Side-chain edits in a minibinder against a cyanobacterial alpha/beta hydrolase

The target was an alpha/beta hydrolase superfamily protein from Cyanophyceae, possibly a single domain of it: MYRIITIYYGLRVSQYFFSQLAKPKVVRNILLQAYCRPEAVTDELVDLIMAPAADPGAADVFIAFTSYSQGPLPEDLIPILPCPAIILWGSKDPWEPIDLGRELAKFPTVEKFIPLEGLGHCPQDEAPEIVNPILLNWIGENPV

The starting design was a minibinder of 63 residues: MKYFIVIYGFSEHKVGGKRHVLLNAISLKVSEEEPITEEKINKKFRKATFYKVLFVEFMRLLS

Folding the sequences together gives this model.
């Protein structure tokens, strides 16, 4: 009974917050804090990032993020990855310092660690013209 | 078919004195029948960004 009641109330609260947070103004405001290049936060990019809000089950995915669990730590997962891994990290990330990525890159399953100079937390959205060639080249080095 | 993992961050929080860590990563599926494209890469990252943004704002509202 406790788990069913707790899940129900947590579910309703998270669904409410999803409906309030999944808005272009909220996304724009947070992107402006995450990016080092504020000119990259265009109306077009915000609309593209908002697209998953219309996906079936979008609120359920959000609820999964907010339902915290004592899952495996990165230190436990990364060493046992069964596939190639790369770390890309913005050198000016205002949220998560790049030294955290350097520590994770010490695991042998991480093939490359690539600092992205002058970029923030979302460099893949901020500067896809920098990130995409790196990923395509790396994937090409690992034939399918 | 092959999967590739791109790690671009992680978030650490303490809830009730316990450490909670969320790894920020995407997976990219590549095969001869479905080669990887920049559009697929962009779409995967944008989806991850959408949920990260909502999570960041949600955590701020709780603080």

The site had two main parts. The binder's first strand paired with the target's backbone at P84, I86 and L88, while its helix lay across a largely hydrophobic surface that included target F18, L21, I49, F62 and F65. The binder also met polar residues, among them target E96, H121, Q124 and D125.

All structures and changes in binding described here were predicted by computation, not observed in experiments. Each step edited the reference, meaning the best binder design up to that point.

Step 1. The edit I5V shortened a first-strand residue that rested against target C83 and A85 and shared backbone hydrogen bonds with target P84 and I86. The variant ranked about level with the starting design, which remained the reference. Valine kept all these contacts. Both residues are beta-branched and suit a strand, so the extra methyl group probably contributed little.

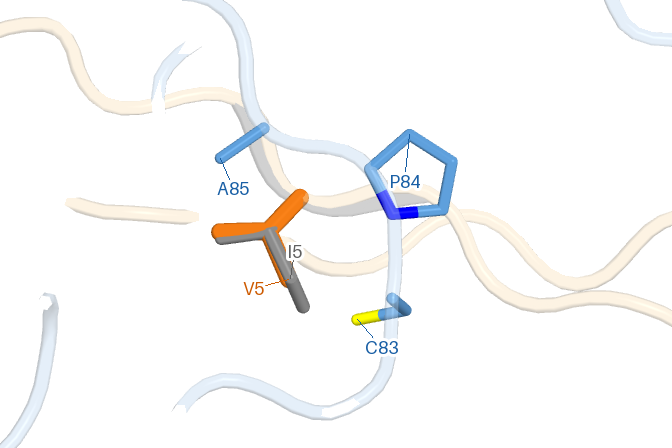
I5V beside target C83, P84 and A85, with the old side chain in gray, the new one in orange and target residues in blue. In every panel, a dashed line is a polar contact in that particular model; a bond that most other predictions lack is treated as absent in the text.

Step 2. Y3W enlarged a strand residue touching target C83, and I36L reshaped a loop residue touching target I139. Predicted affinity hardly moved, and neither edit was kept. The tryptophan still met only target C83, the leucine merely grazed target L136 and I139, and binder V30 lost its contact with target I139. The larger ring apparently found no further surface to cover.

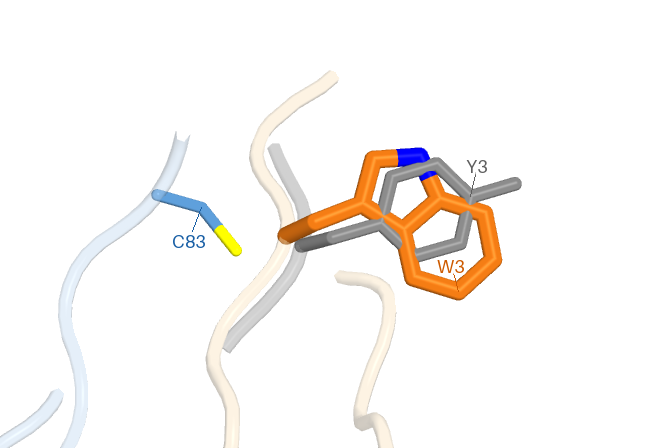
Y3W next to target C83.

Step 3. K52T replaced a helix lysine that lay against target W95 and H121 and formed a salt bridge with target E96. The variant was predicted to bind more tightly and became the reference. Threonine only brushed target H121, but the first strand changed partners. Binder F10 and S11 gave up their hydrogen bonds to target E96, which now touched binder F10 and bonded to the backbone of binder E12, while binder S11 bonded to target H121. The long lysine may have obstructed an arrangement worth more than its salt bridge.

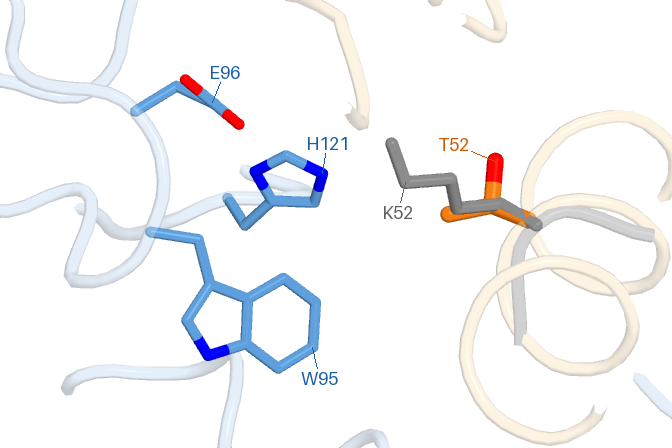
K52T among target W95, E96 and H121.

Step 4. I7V trimmed a strand residue that touched target I78 and I87 and paired with the backbone of target I86 and L88. It scored alongside the reference and was set aside. Valine kept the pairing and the contact with target I87 but no longer reached target I78, while binder M59 met target T66. As at position 5, the backbone pairing seemed to matter more than one methyl group.

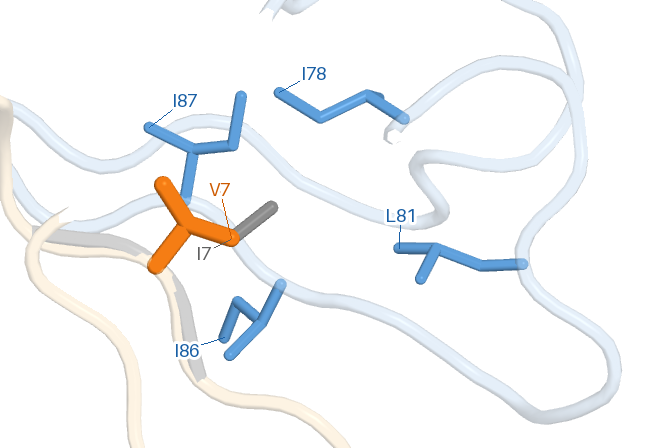
I7V with target I78, L81, I86 and I87.

Step 5. N24Y put an aromatic ring in place of a second-strand asparagine that hydrogen-bonded to target H121. Predicted affinity was far lower, and asparagine stayed. Tyrosine leaned on target H121 without the hydrogen bond, and the contacts that binder F10, S11 and E12 had gained in step 3 all disappeared. The ring was probably too bulky for this polar junction and disturbed the network around it.

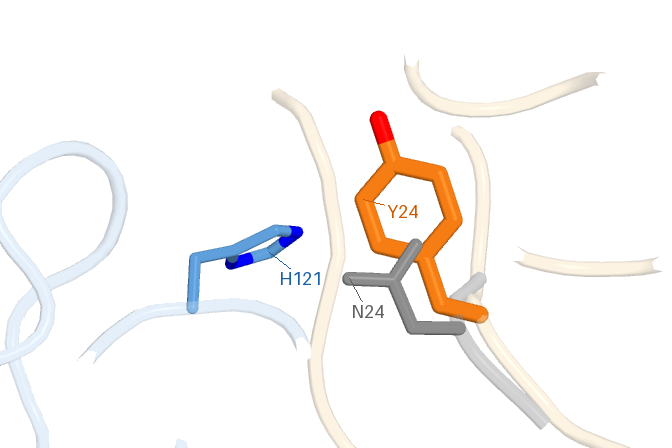
N24Y beside target H121.

Step 6. R19Q removed the charge from a second-strand residue lying against target L73. The variant ranked worse and was dropped. Glutamine made only glancing contact with target S69 and Q70. Elsewhere, binder K2 left target V144, and the negative charge of binder E12 came close to that of target E96. Arginine's reach, and perhaps its charge near target E75, its salt-bridge partner in the starting design, appeared to suit this position.

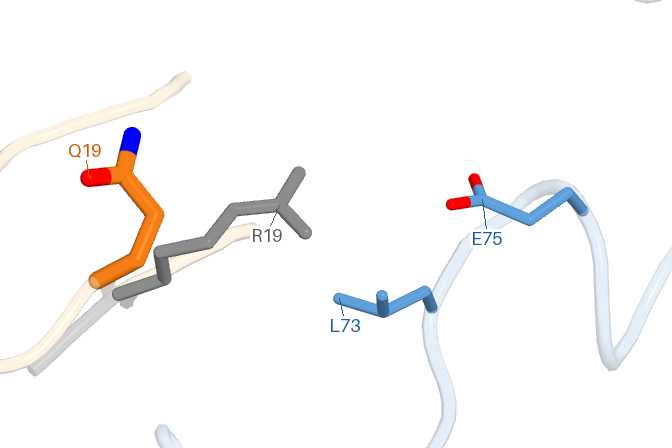
R19Q near target L73 and E75.

Step 7. E12R reversed the charge of a first-strand residue whose backbone bonded to target E96. Predicted binding was essentially unchanged, so the reference stood. Arginine kept the backbone bond and added packing and a salt bridge with target E96, while binder H20 gained contacts with target S69 and Q70, and binder V21 paired with the backbone of target S69. The contacts did not explain why these additions brought no benefit.

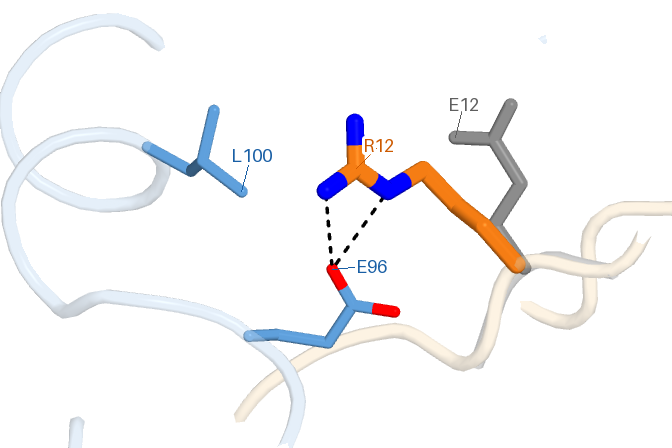
E12R with target E96 and L100.

Step 8. E12Q neutralized the same glutamate beside target E96, and K47R replaced a helix lysine that touched target P52 and formed a salt bridge with target D55. The pair was superior by the score, and both edits were carried forward. Glutamine retained the backbone bond and added a side-chain hydrogen bond and packing with target E96, while arginine reproduced the lysine's contacts. Binder R19 traded target L73 for a salt bridge with target E75, and binder H20 engaged target S69 and Q70. An amide plausibly suited an acidic neighbor, but neither edit was tested alone, so the credit could not be assigned.

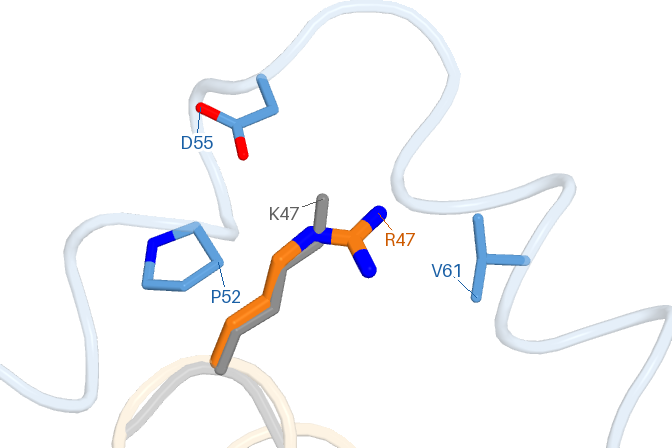
K47R near target P52, D55 and V61.

Step 9. F45N exchanged a helix phenylalanine, in contact with target Q124, V131 and L135, for a small polar residue. The variant scored above the reference and replaced it. Asparagine touched only target Q124, but binder Y8 now settled against target L88, P123 and V131. The losses included the contact of binder V6 with target L88 and the salt bridge of binder R47. The phenylalanine had probably occupied room that the strand's tyrosine could use to better effect.

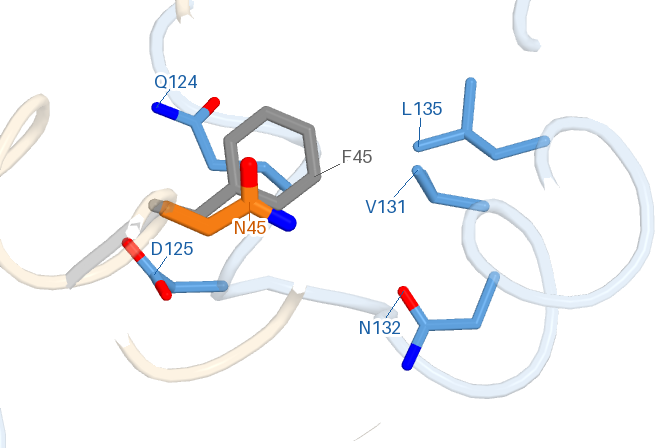
F45N among target Q124, D125, V131, N132 and L135.

Step 10. V30Y enlarged a second-strand residue that touched target I139 and V144. The ranking stayed much the same, and valine was retained. Tyrosine contacted only target V144, at the end of the chain, where there was probably room for a ring but little to bury it against.

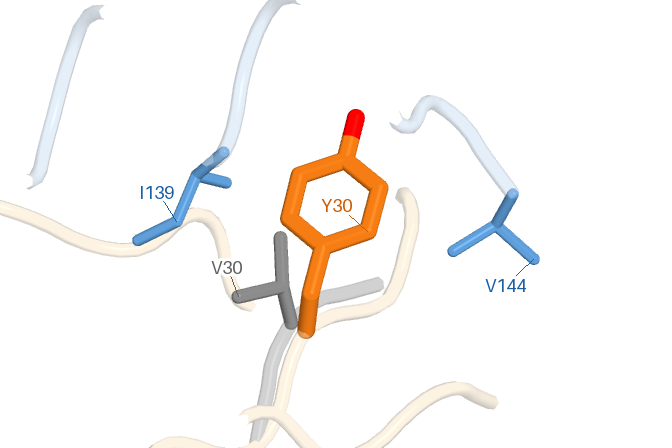
V30Y beside target I139 and V144.

Step 11. V6L enlarged a strand residue touching target I86 and L135, and I41F enlarged a helix residue touching target L135 and L136. The variant was predicted to bind more weakly and was not kept. Both residues held their old partners, with leucine adding target W138 and phenylalanine adding target N132 and I139. However, binder Y8 lost target L88 and V131. Added bulk from either edit, or both, may have displaced that tyrosine.

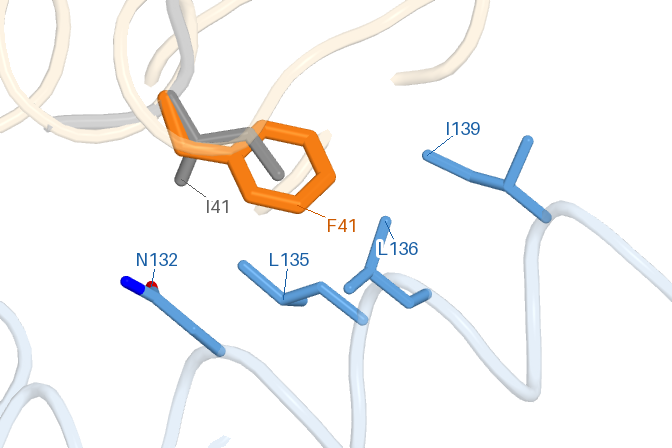
I41F with target N132, L135, L136 and I139.

Step 12. Q12Y replaced the glutamine that lay against target E96 and bonded to it through both backbone and side chain. Predicted affinity was comparable, and glutamine stayed. Tyrosine kept only the backbone bond, and binder R19 moved from target E75 to target L73. Together with step 7, this suggested that position 12 tolerated quite different side chains.

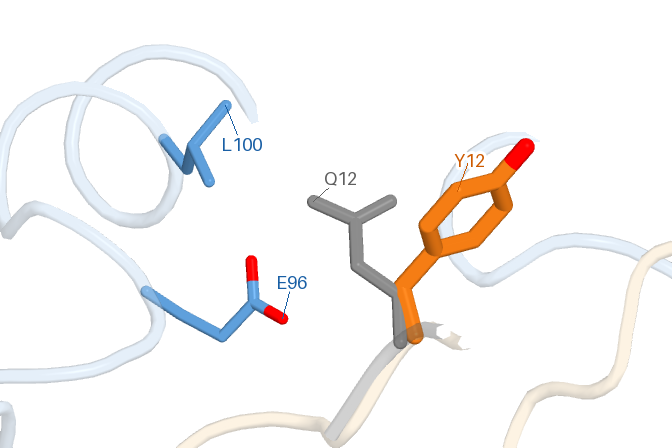
Q12Y near target E96 and L100.

Step 13. R46D reversed the charge of a helix residue resting on target L48 and I49. The variant ranked with the reference and was not adopted. Aspartate kept both contacts, although it sat near the like charge of target D125, and binder Q12 lost its backbone bond to target E96. The sign of the charge at position 46 seemed to count for little.

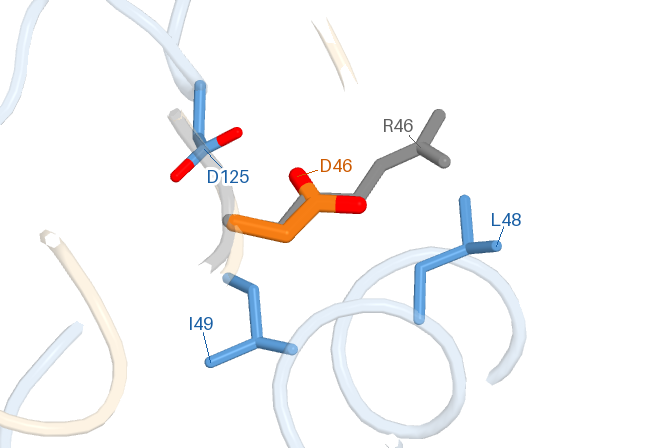
R46D beside target L48, I49 and D125.

Step 14. Y8F removed the hydroxyl from the strand tyrosine that contacted target L88, P123, Q124 and V131. Predicted binding held steady, leaving the reference in place. Phenylalanine made the same contacts, which implied that the ring did the work in this mostly nonpolar patch.

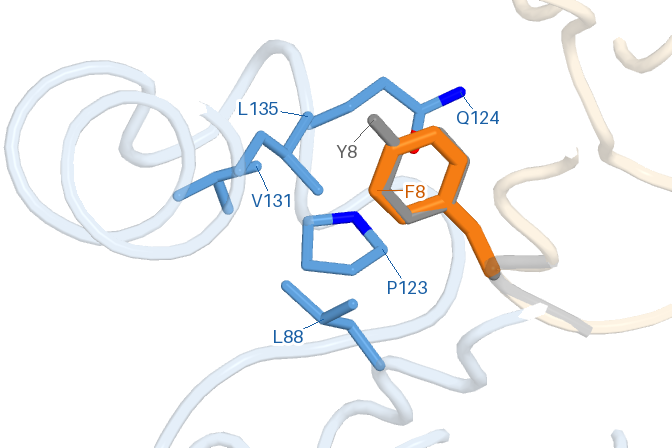
Y8F among target L88, P123, Q124, V131 and L135.

Step 15. F4I replaced a strand ring lying against target W138, I139 and N142, and F55M replaced a helix ring lying against target F65 and S69. The variant was inferior by the score, and both phenylalanines stayed. Isoleucine no longer reached target N142, methionine found no lasting contact, and binder Q12 and H20 lost hydrogen bonds. Lost packing between aromatic rings was a likely cause, though the share of each edit was unknown.

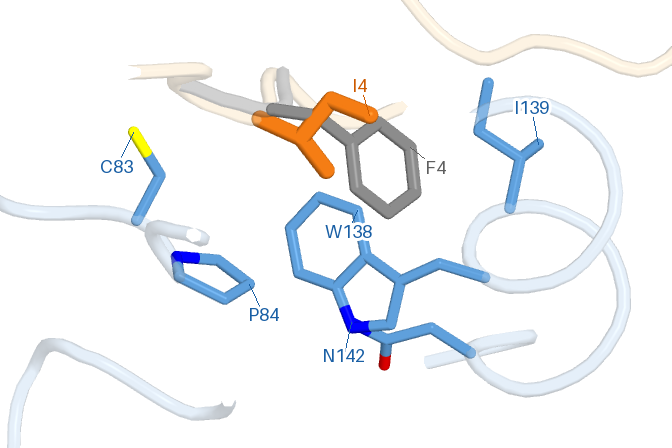
F4I with target C83, P84, W138, I139 and N142.

Step 16. V6Y enlarged the valine touching target I86 and L135, and T52M lengthened the threonine that grazed target H121 and C122. The variant scored below the reference and was discarded. Tyrosine kept only target L135. Methionine pressed against target H121, and binder N24 lost its hydrogen bonds to that residue's backbone and to target Q124. Crowding at either position would have been consistent with steps 3 and 11, but the two effects could not be separated.

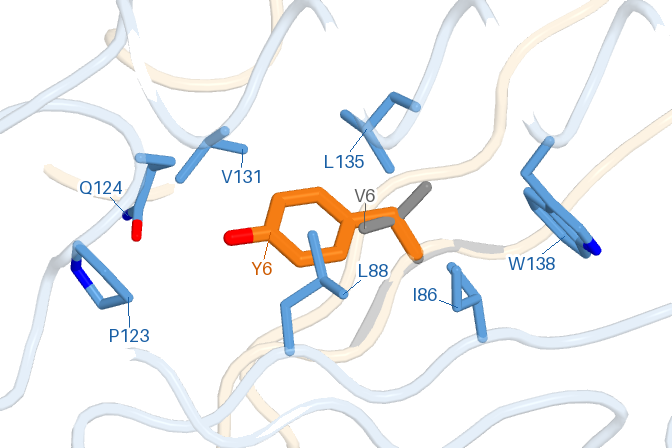
V6Y near target I86, L88, V131, L135 and W138.

Step 17. R46M replaced the arginine on target L48 and I49, and Y51W replaced a helix tyrosine that bonded to the backbone of target A58 and touched target V61, F62 and F65. Predicted affinity was about equal, and neither edit was kept. Methionine preserved the arginine's contacts. Tryptophan lost the hydrogen bond but added packing against target F18 and A58, and binder R47 formed a salt bridge with target D55. These gains and losses may have cancelled.

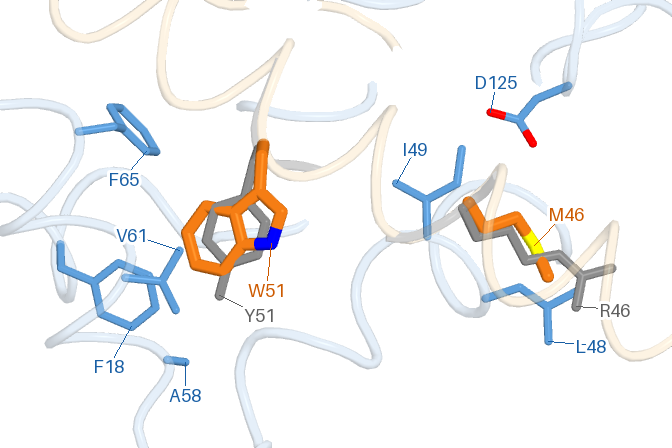
Y51W and R46M with target F18, L48, I49, A58, V61 and F65.

The best design overall was that of step 9, which carried E12Q, F45N, K47R and K52T. It ranked far better than the start, and its interface was predicted with confidence.

Its sequence was: MKYFIVIYGFSQHKVGGKRHVLLNAISLKVSEEEPITEEKINKKNRRATFYTVLFVEFMRLLS

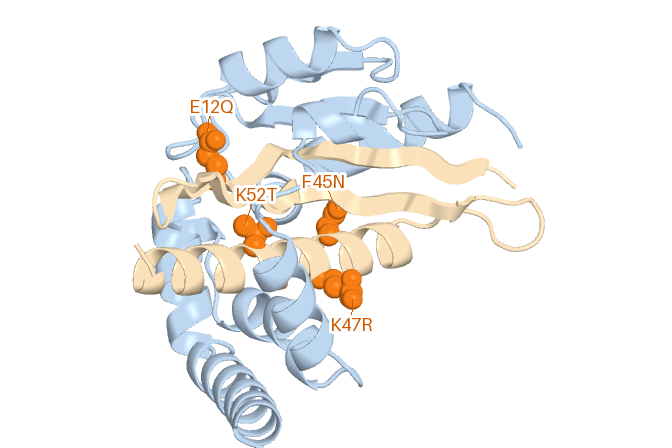
The whole final complex, with the target in pale blue, the binder in pale orange and the side chains that differ from the start as orange spheres.

The predictions favored a binder that paired a strand with target P84, I86 and L88, using isoleucine or valine at binder positions 5 and 7 and an aromatic ring at position 8. Along the helix, binder F50, L54 and F58 covered the hydrophobic surface around target F18, L21 and F62, although no edit tested them, and position 51 accepted tyrosine or tryptophan. Keeping the phenylalanines at positions 4 and 55 was preferred to replacing both.

Near target E96, H121 and Q124, the predictions favored compact polar side chains: asparagine at binder positions 24 and 45 and threonine at 52. Arginine was preferred to glutamine at 19, whereas positions 3, 12, 30, 36 and 46 tolerated the alternatives tried. The changes to avoid were an aromatic ring at 24 above all, a phenylalanine at 45 competing with binder Y8, a long side chain at 52 and, on the evidence of paired edits only, extra bulk at 6 and 41.